Designing a Minibinder Against a Family 28 Glycosyl Transferase Domain

The target is the glycosyl transferase family 28 C-terminal domain-containing protein from Cyanophyceae.

Target sequence: MITVTLGTIPFAFNRAIDWLERLLSAGVISESVFVQHGTTDVSILAKYSFVTTTPIVETSFLMKTIGESRLIVSHAGQGLTRGLAAQGACFILVPRLSRYNEHIDDHQLWFARGVEKLGITHCTSLDNFEQAVKCPPPSFKGQIFDEPRLAEHLMQIYPR

Starting minibinder, 64 residues: SSYYQFEMMVFIRVFRENGMSKSEFIEFLERYFRENGVEDPEQVRRMAEYVVRYLKRRGLIPDD

Predicted starting complex, target first:
């Protein structure tokens, strides 16, 4: 099973759904797919009976589904990517880009580029996405951030 | 120390490559801290201001 997760921010990630549909239509993906899609329109996927779509799920359900998947296709959210790496999942990142109105800024892109040195794969083109789905990277297990994280540290300096 | 170098690099890149105004960058930092579990708006603002001062002091973003 492949899990696709786009996060829950109120920006559509149509490019990720279009890329997924292209690989489904081409027969590159022919197994069960679970799609957590937030506010993104997934109606184009309705014709594929082995594709299940859900806007939002509980974190425990998502982590269980991730554990059952051979590949995770994830938006480049820092929190989820940390969880994937801690779990030792096989995953690829598709960063949201501001030029496509997928986010208000490019922090996902710069995050994805920053973790590339750890061996974490990201895709910014359909060709790269297709190749990464056909030949997935090895599972990655490790810490992405040094501890404490910046927010954790600054909360000690600036308590309520 | 090397603490936060990755997070600070992301902030610098976002500021520069998205062509943010100072006010847009403060809004970005506030969102960052809220997404990292900081609930109190005053705390969020002070933490965002700390990052701006940190980066200005090191010449990594403009003073003005």
């Amino acid at each position: 099973m492949i899990t696709v997760t786009l996060g829950t921010i109120p920006f559509a990630f149509n490019r990720a759904i279009d890329w997924l549909e292209r690989l489904l239509s081409a027969g590159v993906i022919s197994e069960s797919v679970f799609v957590q899609h937030g506010t993104t329109d997934v109606s184009i996927l309705a014709k594929y009976s082995f594709v299940t779509t859900t806007p939002i799920v509980e974190t425990s359900f998502l982590m269980k589904t991730i554990g059952e998947s051979r590949l995770i296709v994830s938006h480049a959210g820092q929190g989820l990517t940390r969880g994937l790496a801690a779990q030792g999942a096989c995953f690829i990142l598709v960063p949201r880009l501001s030029r496509y109105n997928e986010h208000i800024d490019d922090h996902q892109l710069w995050f994805a580029r920053g973790v590339e040195k750890l061996g974490i794969t990201h895709c910014t083109s359909l060709d790269n996405f297709e190749q990464a789905v056909k030949c997935p990277p090895p599972s990655f297990k490790g810490q992405i951030f040094d501890e404490p994280r910046l927010a954790e540290h600054l909360m000690q300096i600036y308590p309520r | 120390s090397s603490y936060y170098q990755f997070e600070m690099m992301v902030f610098i890149r976002v500021f520069r490559e998205n062509g943010m105004s100072k006010s847009e960058f403060i809004e970005f930092l506030e969102r960052y801290f809220r997404e990292n579990g900081v609930e109190d708006p005053e705390q969020v603002r002070r933490m965002a201001e700390y990052v701006v001062r940190y980066l200005k002091r090191r010449g990594l973003i403009p003073d003005d």

Every structure and every outcome described here is computed; nothing has been measured in the laboratory.

1. The first mutant carries one mutation, Y4W, in the loop before the binder's helix 1, and the modelled interface improves. In the parent sequence, Y4 lies against the target's R149, L150 and H153 and hydrogen-bonds to H153. W4 gives up that hydrogen bond but covers the same three residues, adds P148, and pairs backbone to backbone with P148. The larger aromatic surface probably suits this mostly nonpolar patch. W4 joins the parent sequence.

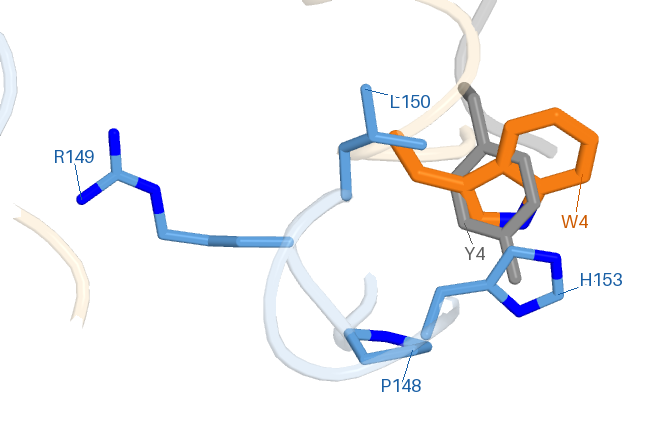
Y4W with the target's P148, R149, L150 and H153; the old side chain is gray, the new one orange and the target blue. Throughout, dashed lines are the polar contacts of just the one model drawn; the text counts only contacts that most of the models share.

2. The next mutant changes the same loop position again, W4N, and the modelled interface deteriorates badly. W4 spreads over the target's P148, R149, L150 and H153, whereas N4 keeps only a marginal contact with L150. The binder's Y3 moves onto L150 and H153, but S1 loses its backbone hydrogen bonds to the target's D146. A likely reason is that asparagine is too small and too polar to replace an aromatic ring here. The parent sequence keeps W4.

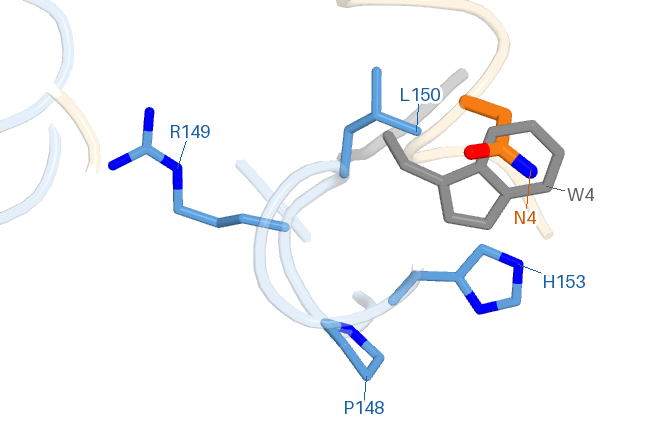
W4N beside the target's P148, R149, L150 and H153.

3. N36E, in the binder's helix 2, is predicted to improve binding. N36 makes a hydrogen bond to the target's R149. E36 instead forms salt bridges with both R82 and R149 of the target. There is a cost nearby, as the binder's E7 gives up its own salt bridge with R149. The inference is simple: a negative side chain suits a spot between two arginines better than a neutral one. E36 is carried forward.

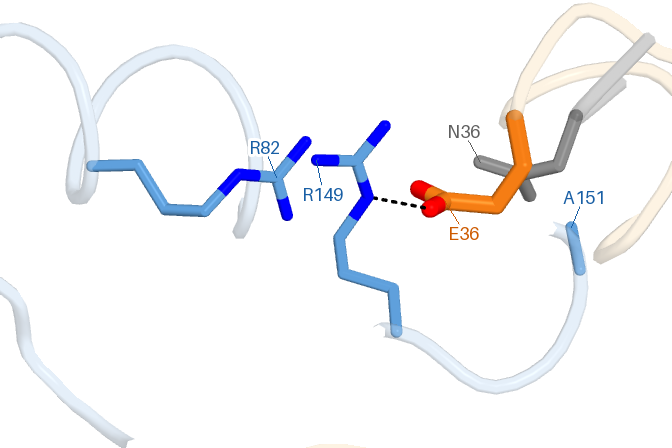
N36E with the target's R82, R149 and A151.

4. Q43R, in the binder's helix 3, leaves the modelled interface about as good as before. In the parent sequence Q43 lies against the target's M155. R43 reaches further, touching P159 and R160 and hydrogen-bonding to the backbone of Y158 and P159. Meanwhile the binder's E36 loses its salt bridge with the target's R82. The new contacts may be offset by that loss and by placing a positive charge near R160. The parent sequence keeps Q43.

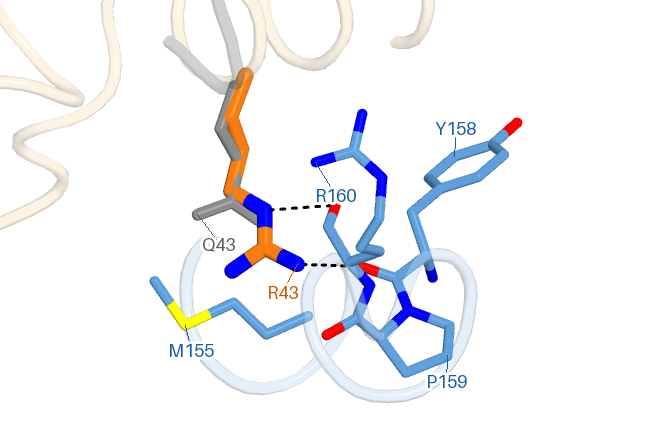
Q43R with the target's M155, Y158, P159 and R160.

5. E35R, in helix 2 next to E36, makes the modelled interface deteriorate. E35 has no lasting contact with the target in the parent sequence, and R35 only grazes the target's I9. The differences appear elsewhere: the binder's Y32 loses its hydrogen bond to Q78, V10 comes away from H107 and E7 from R149, while Y32 gains L150 and E36 gains A151. These mixed changes don't fully explain the result. E35 stays.

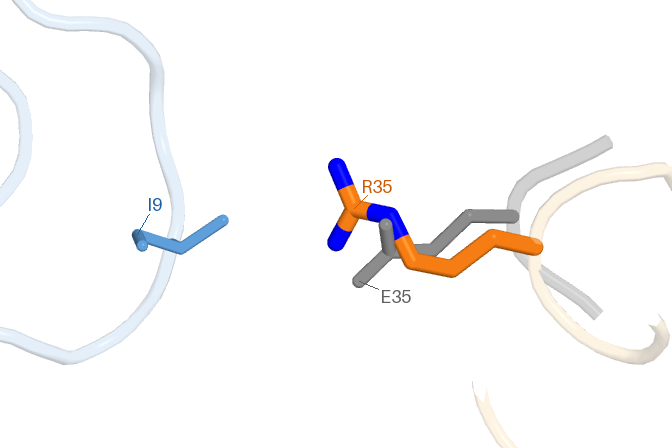
E35R with the target's I9.

6. Here two mutations come together, E35R in helix 2 and R46E in helix 3, and the pair is predicted to impair binding severely. R46 sits near the target's R160, a pairing of like charges, so an acid might look attractive on paper. Yet E46 makes only slight contact with R160, and R35 only slight contact with H107. The binder's E7 also loses R149 and L150. E35R alone was already unfavorable, and R46E has not been modelled by itself, so its share stays unknown. The parent sequence is unchanged.

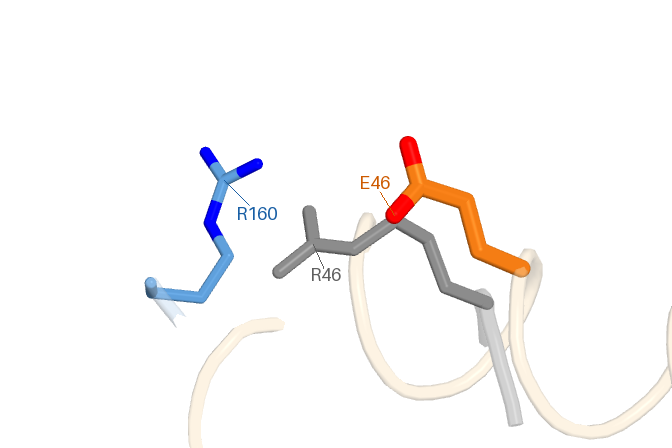
R46E, from the double mutant, with the target's R160.

7. F28Y adds a single hydroxyl group in helix 2, and the modelled interface deteriorates badly. F28 rests against the target's D105 and H107. Y28 keeps D105, gains a hydrogen bond to it and touches I104, but leaves H107. The binder's Y3 also loses its hydrogen bond to R82. One plausible reading is that this site favors a purely nonpolar ring, and that the new hydrogen bond doesn't repay the lost contact. F28 remains.

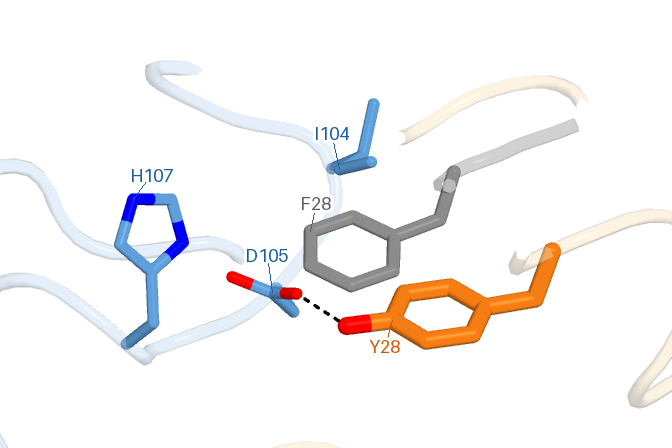
F28Y with the target's I104, D105 and H107.

8. This mutant combines N18E, near the end of helix 1, with F28Y, and it too is predicted to impair binding strongly. N18 hydrogen-bonds to the target's S98 and D106, including the backbone of D106. E18 keeps only a contact with D105. An acid facing D105 and D106 is probably repelled. Y28 still hydrogen-bonds to D105. Since F28Y did similar harm alone, the damage due to N18E can't be separated. Neither mutation is kept.

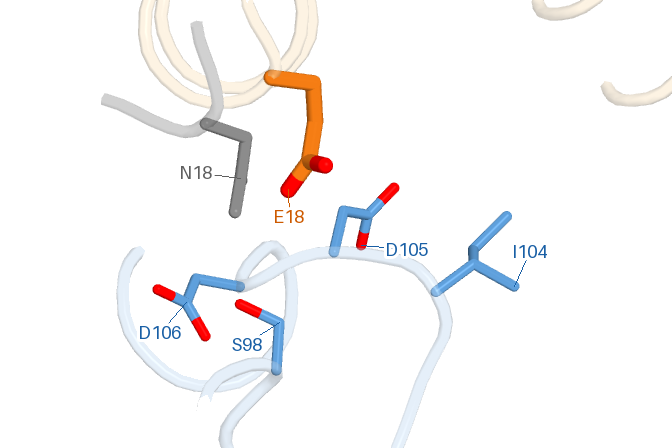
N18E, from the double mutant, with the target's S98, I104, D105 and D106.

9. Two mutations arrive together, E7D in helix 1 and Y32F in helix 2, and the modelled interface improves as the binder shifts its position on the target. E7 touched R149 and L150 and hydrogen-bonded to the backbone of L150. D7 meets F145, D146 and L150 and hydrogen-bonds to the backbone of D146, despite the like charge of that residue. Y32 hydrogen-bonded to Q78, while F32 lies against Q78 and F145. The binder's Q5, F6 and D7 now make backbone hydrogen bonds to D146, while Y3 loses its contacts with Q78 and R82. The shorter acid and the less polar ring may both suit the new placement, but neither can be credited alone. Both join the parent sequence.

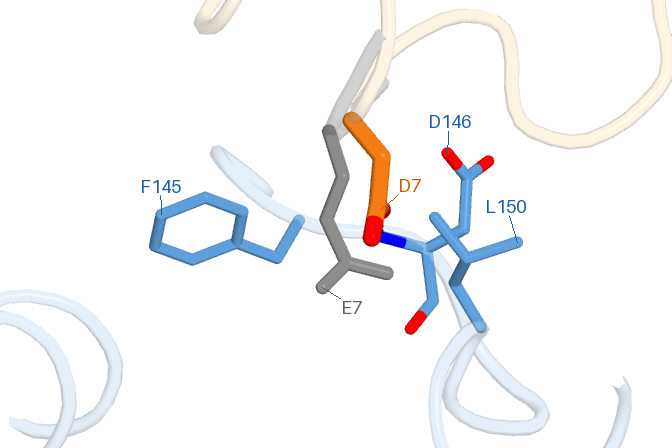
E7D, with the old binder laid onto the new pose, and the target's F145, D146 and L150.

10. V10W, in the middle of helix 1, is predicted to impair binding severely. In the shifted parent sequence, V10 nestles among the target's F111, V115, I144 and F145. With W10 the model gives no placement that can be trusted, so there are no new contacts to compare. Tryptophan is much bulkier than valine, and it is reasonable to suspect that it doesn't fit in this nonpolar spot. V10 stays.

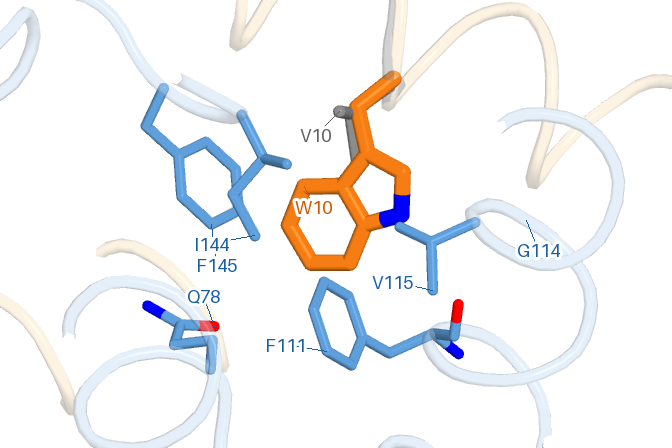
V10W, laid onto the earlier design's pose, with the target's Q78, F111, G114, V115, I144 and F145.

11. V14G, one turn further along helix 1, makes the modelled interface deteriorate badly. V14 lies against the target's W110. G14 has no side chain and is left with faint contacts to W110 and G114. The binder's M9 also loses L118, though W4 gains R149 and E35 gains Q78. The likely reasons are the lost nonpolar surface and glycine's tendency to loosen a helix. V14 is retained.

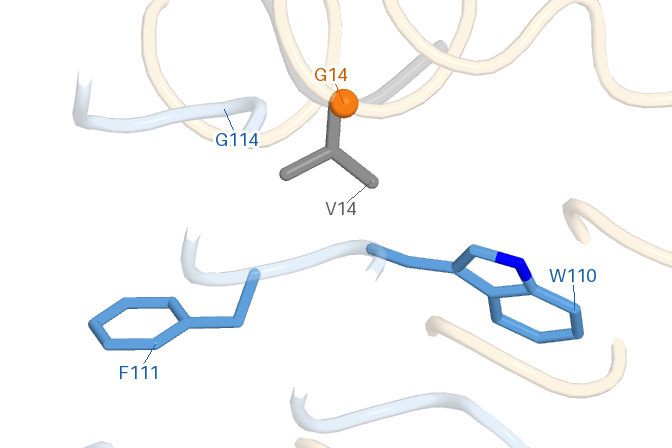
V14G with the target's W110, F111 and G114.

12. The next mutant pairs R13M with V14G, side by side in helix 1, and is predicted to impair binding strongly. R13 rests against the target's G114 and L118, and M13 against G114 and K117. G14 again has little hold on W110. The binder's D7 also loses its contact with F145 and its hydrogen bond to the backbone of D146. V14G was just as unfavorable alone, so this pair says little about R13M. The parent sequence stands.

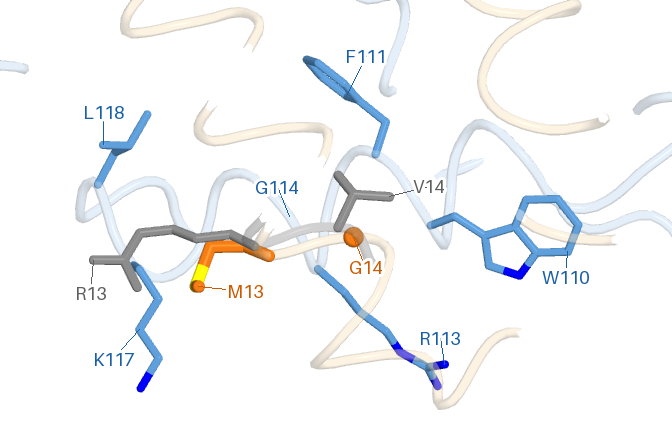
R13M and V14G with the target's W110, F111, R113, G114, K117 and L118.

13. F28Y returns, now in the shifted parent sequence, and the modelled interface again deteriorates badly. F28 here sits against the target's H107, W110 and F111. Y28 moves to I104 and D105, with a hydrogen bond to D105, and the whole binder shifts. The backbone hydrogen bonds from the binder's Q5 and F6 to D146 disappear. As before, the likely inference is that a nonpolar ring suits this site better than one with a hydroxyl. F28 stays.

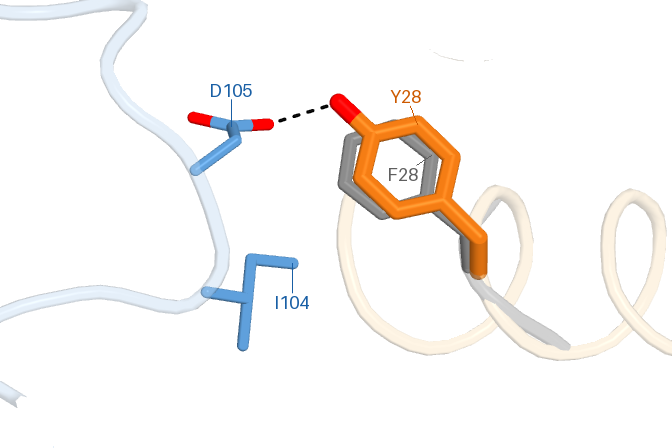
F28Y, with the old binder laid onto the new pose, and the target's I104 and D105.

14. F32T, in helix 2, is predicted to impair binding severely. F32 covers the target's Q78 and F145, and its backbone hydrogen-bonds to Q78. T32 has no lasting contact with the target at all. The binder's E36 also loses its salt bridge with R82, and E17 its contact with R113. Threonine is probably too small and too polar to fill the place of an aromatic ring. F32 remains.

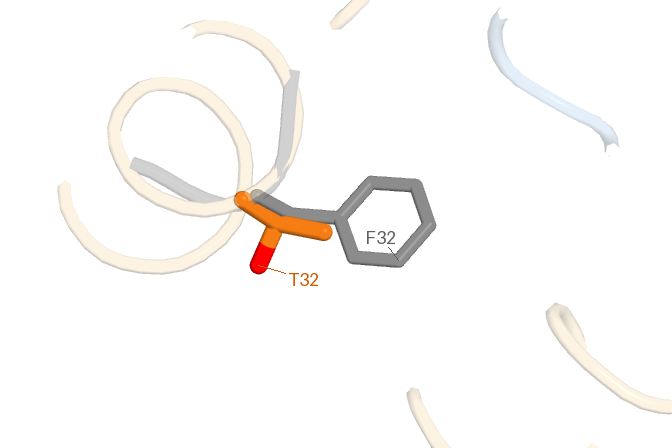
F32T, with the old binder laid onto the new pose; no target residue is close enough to be drawn.

15. R13M now stands alone, and the modelled interface deteriorates badly. R13 lies against the target's G114 and L118, while M13 turns up against W110. The binder's Q5 and F6 lose their backbone hydrogen bonds to D146, and F6 leaves Q143. Those distant losses may account for much of the result, but the contacts of residue 13 itself don't show why arginine is preferred. R13 is kept.

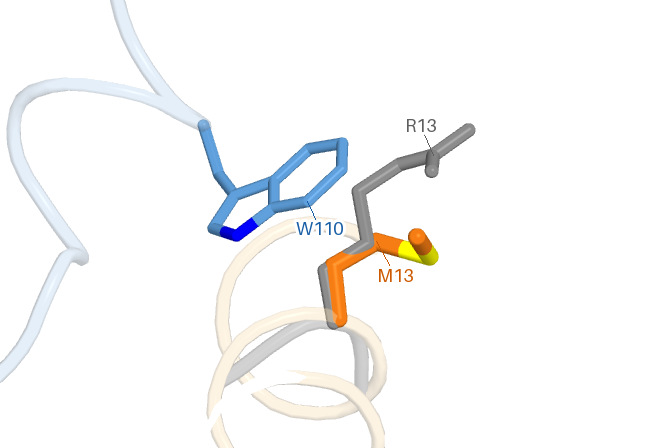
R13M, with the old binder laid onto the new pose, and the target's W110.

16. Q43R is tried again, this time in the shifted parent sequence, and it is predicted to impair binding severely. Q43 touches the target's Y158 and hydrogen-bonds to its backbone. For R43 the model offers no reliable placement, so the contacts can't explain the outcome. A positive charge near the target's R160 may be less tolerable in this pose than in the earlier one, where the same mutation made little difference. Q43 stays.

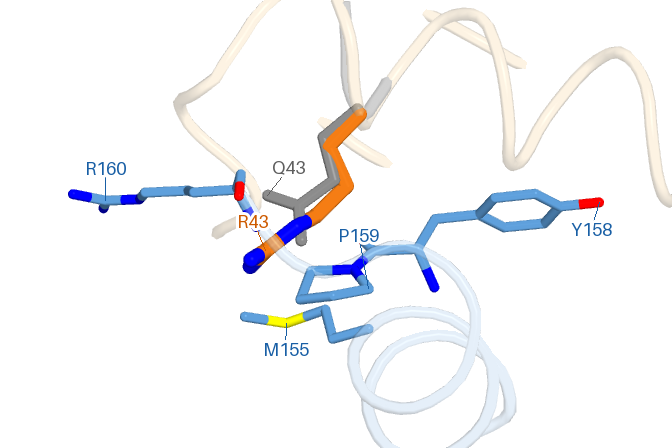
Q43R, laid onto the earlier design's pose, with the target's M155, Y158, P159 and R160.

17. V10A trims the same helix 1 position that was enlarged before, and the modelled interface deteriorates badly. V10 fills a space between the target's F111, V115, I144 and F145. A10 yields no dependable placement, so its contacts can't be read. Alanine offers less nonpolar surface, which probably leaves the spot underfilled. V10 stays.

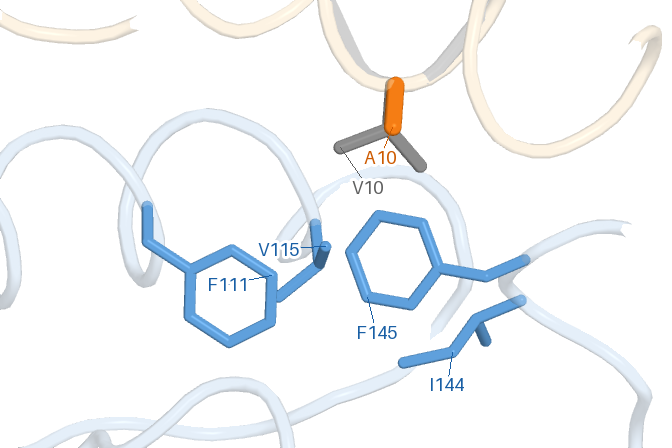
V10A, laid onto the earlier design's pose, with the target's F111, V115, I144 and F145.

The best design is therefore the starting sequence with Y4W, N36E, E7D and Y32F, and it is predicted to bind far better than the start.

Final minibinder: SSYWQFDMMVFIRVFRENGMSKSEFIEFLERFFREEGVEDPEQVRRMAEYVVRYLKRRGLIPDD

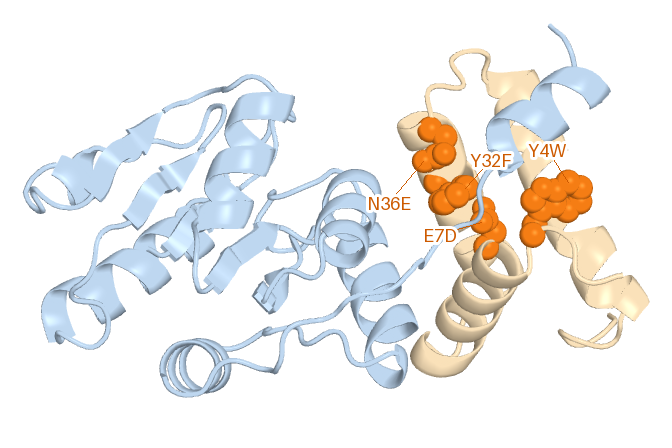
The whole final complex, with the target pale blue, the binder pale orange, and the side chains that differ from the start as orange spheres.

What this target wants from a binder, as far as these predictions go, is a nonpolar core with well-placed charges around it. In helix 1, position 10 favors valine among the target's F111, V115, I144 and F145, since both a much larger and a smaller side chain fare far worse. Position 14 needs valine's surface against W110 rather than glycine. Position 28 favors phenylalanine over tyrosine in both poses. Position 4 favors a large aromatic, tryptophan over tyrosine, and asparagine is a poor substitute. Position 32 also needs an aromatic ring rather than threonine; phenylalanine may be better than tyrosine there, but that change came together with E7D, so the benefit of each remains uncertain.

Among the charged positions, 36 favors glutamate, which bridges the target's R82 and R149. Position 13 favors arginine over methionine, for reasons the contacts leave open. Glutamate is the safer choice at 35, where arginine was unfavorable in the earlier pose. At 43, glutamine is safer than arginine, which was neutral in one pose and harmful in the other. The binder's R31 also forms a salt bridge with the target's D105, and F33, M47 and Y50 cover its L150, A151, L154, M155 and Y158, though none of these four was varied.

The predictions advise against shrinking the nonpolar side chains, adding polar groups to the ring at 28, or forcing bulk into position 10. They also advise caution with acids near the target's D105 and D106 and with a reversed charge at 46, although N18E and R46E were modelled only alongside other unfavorable mutations.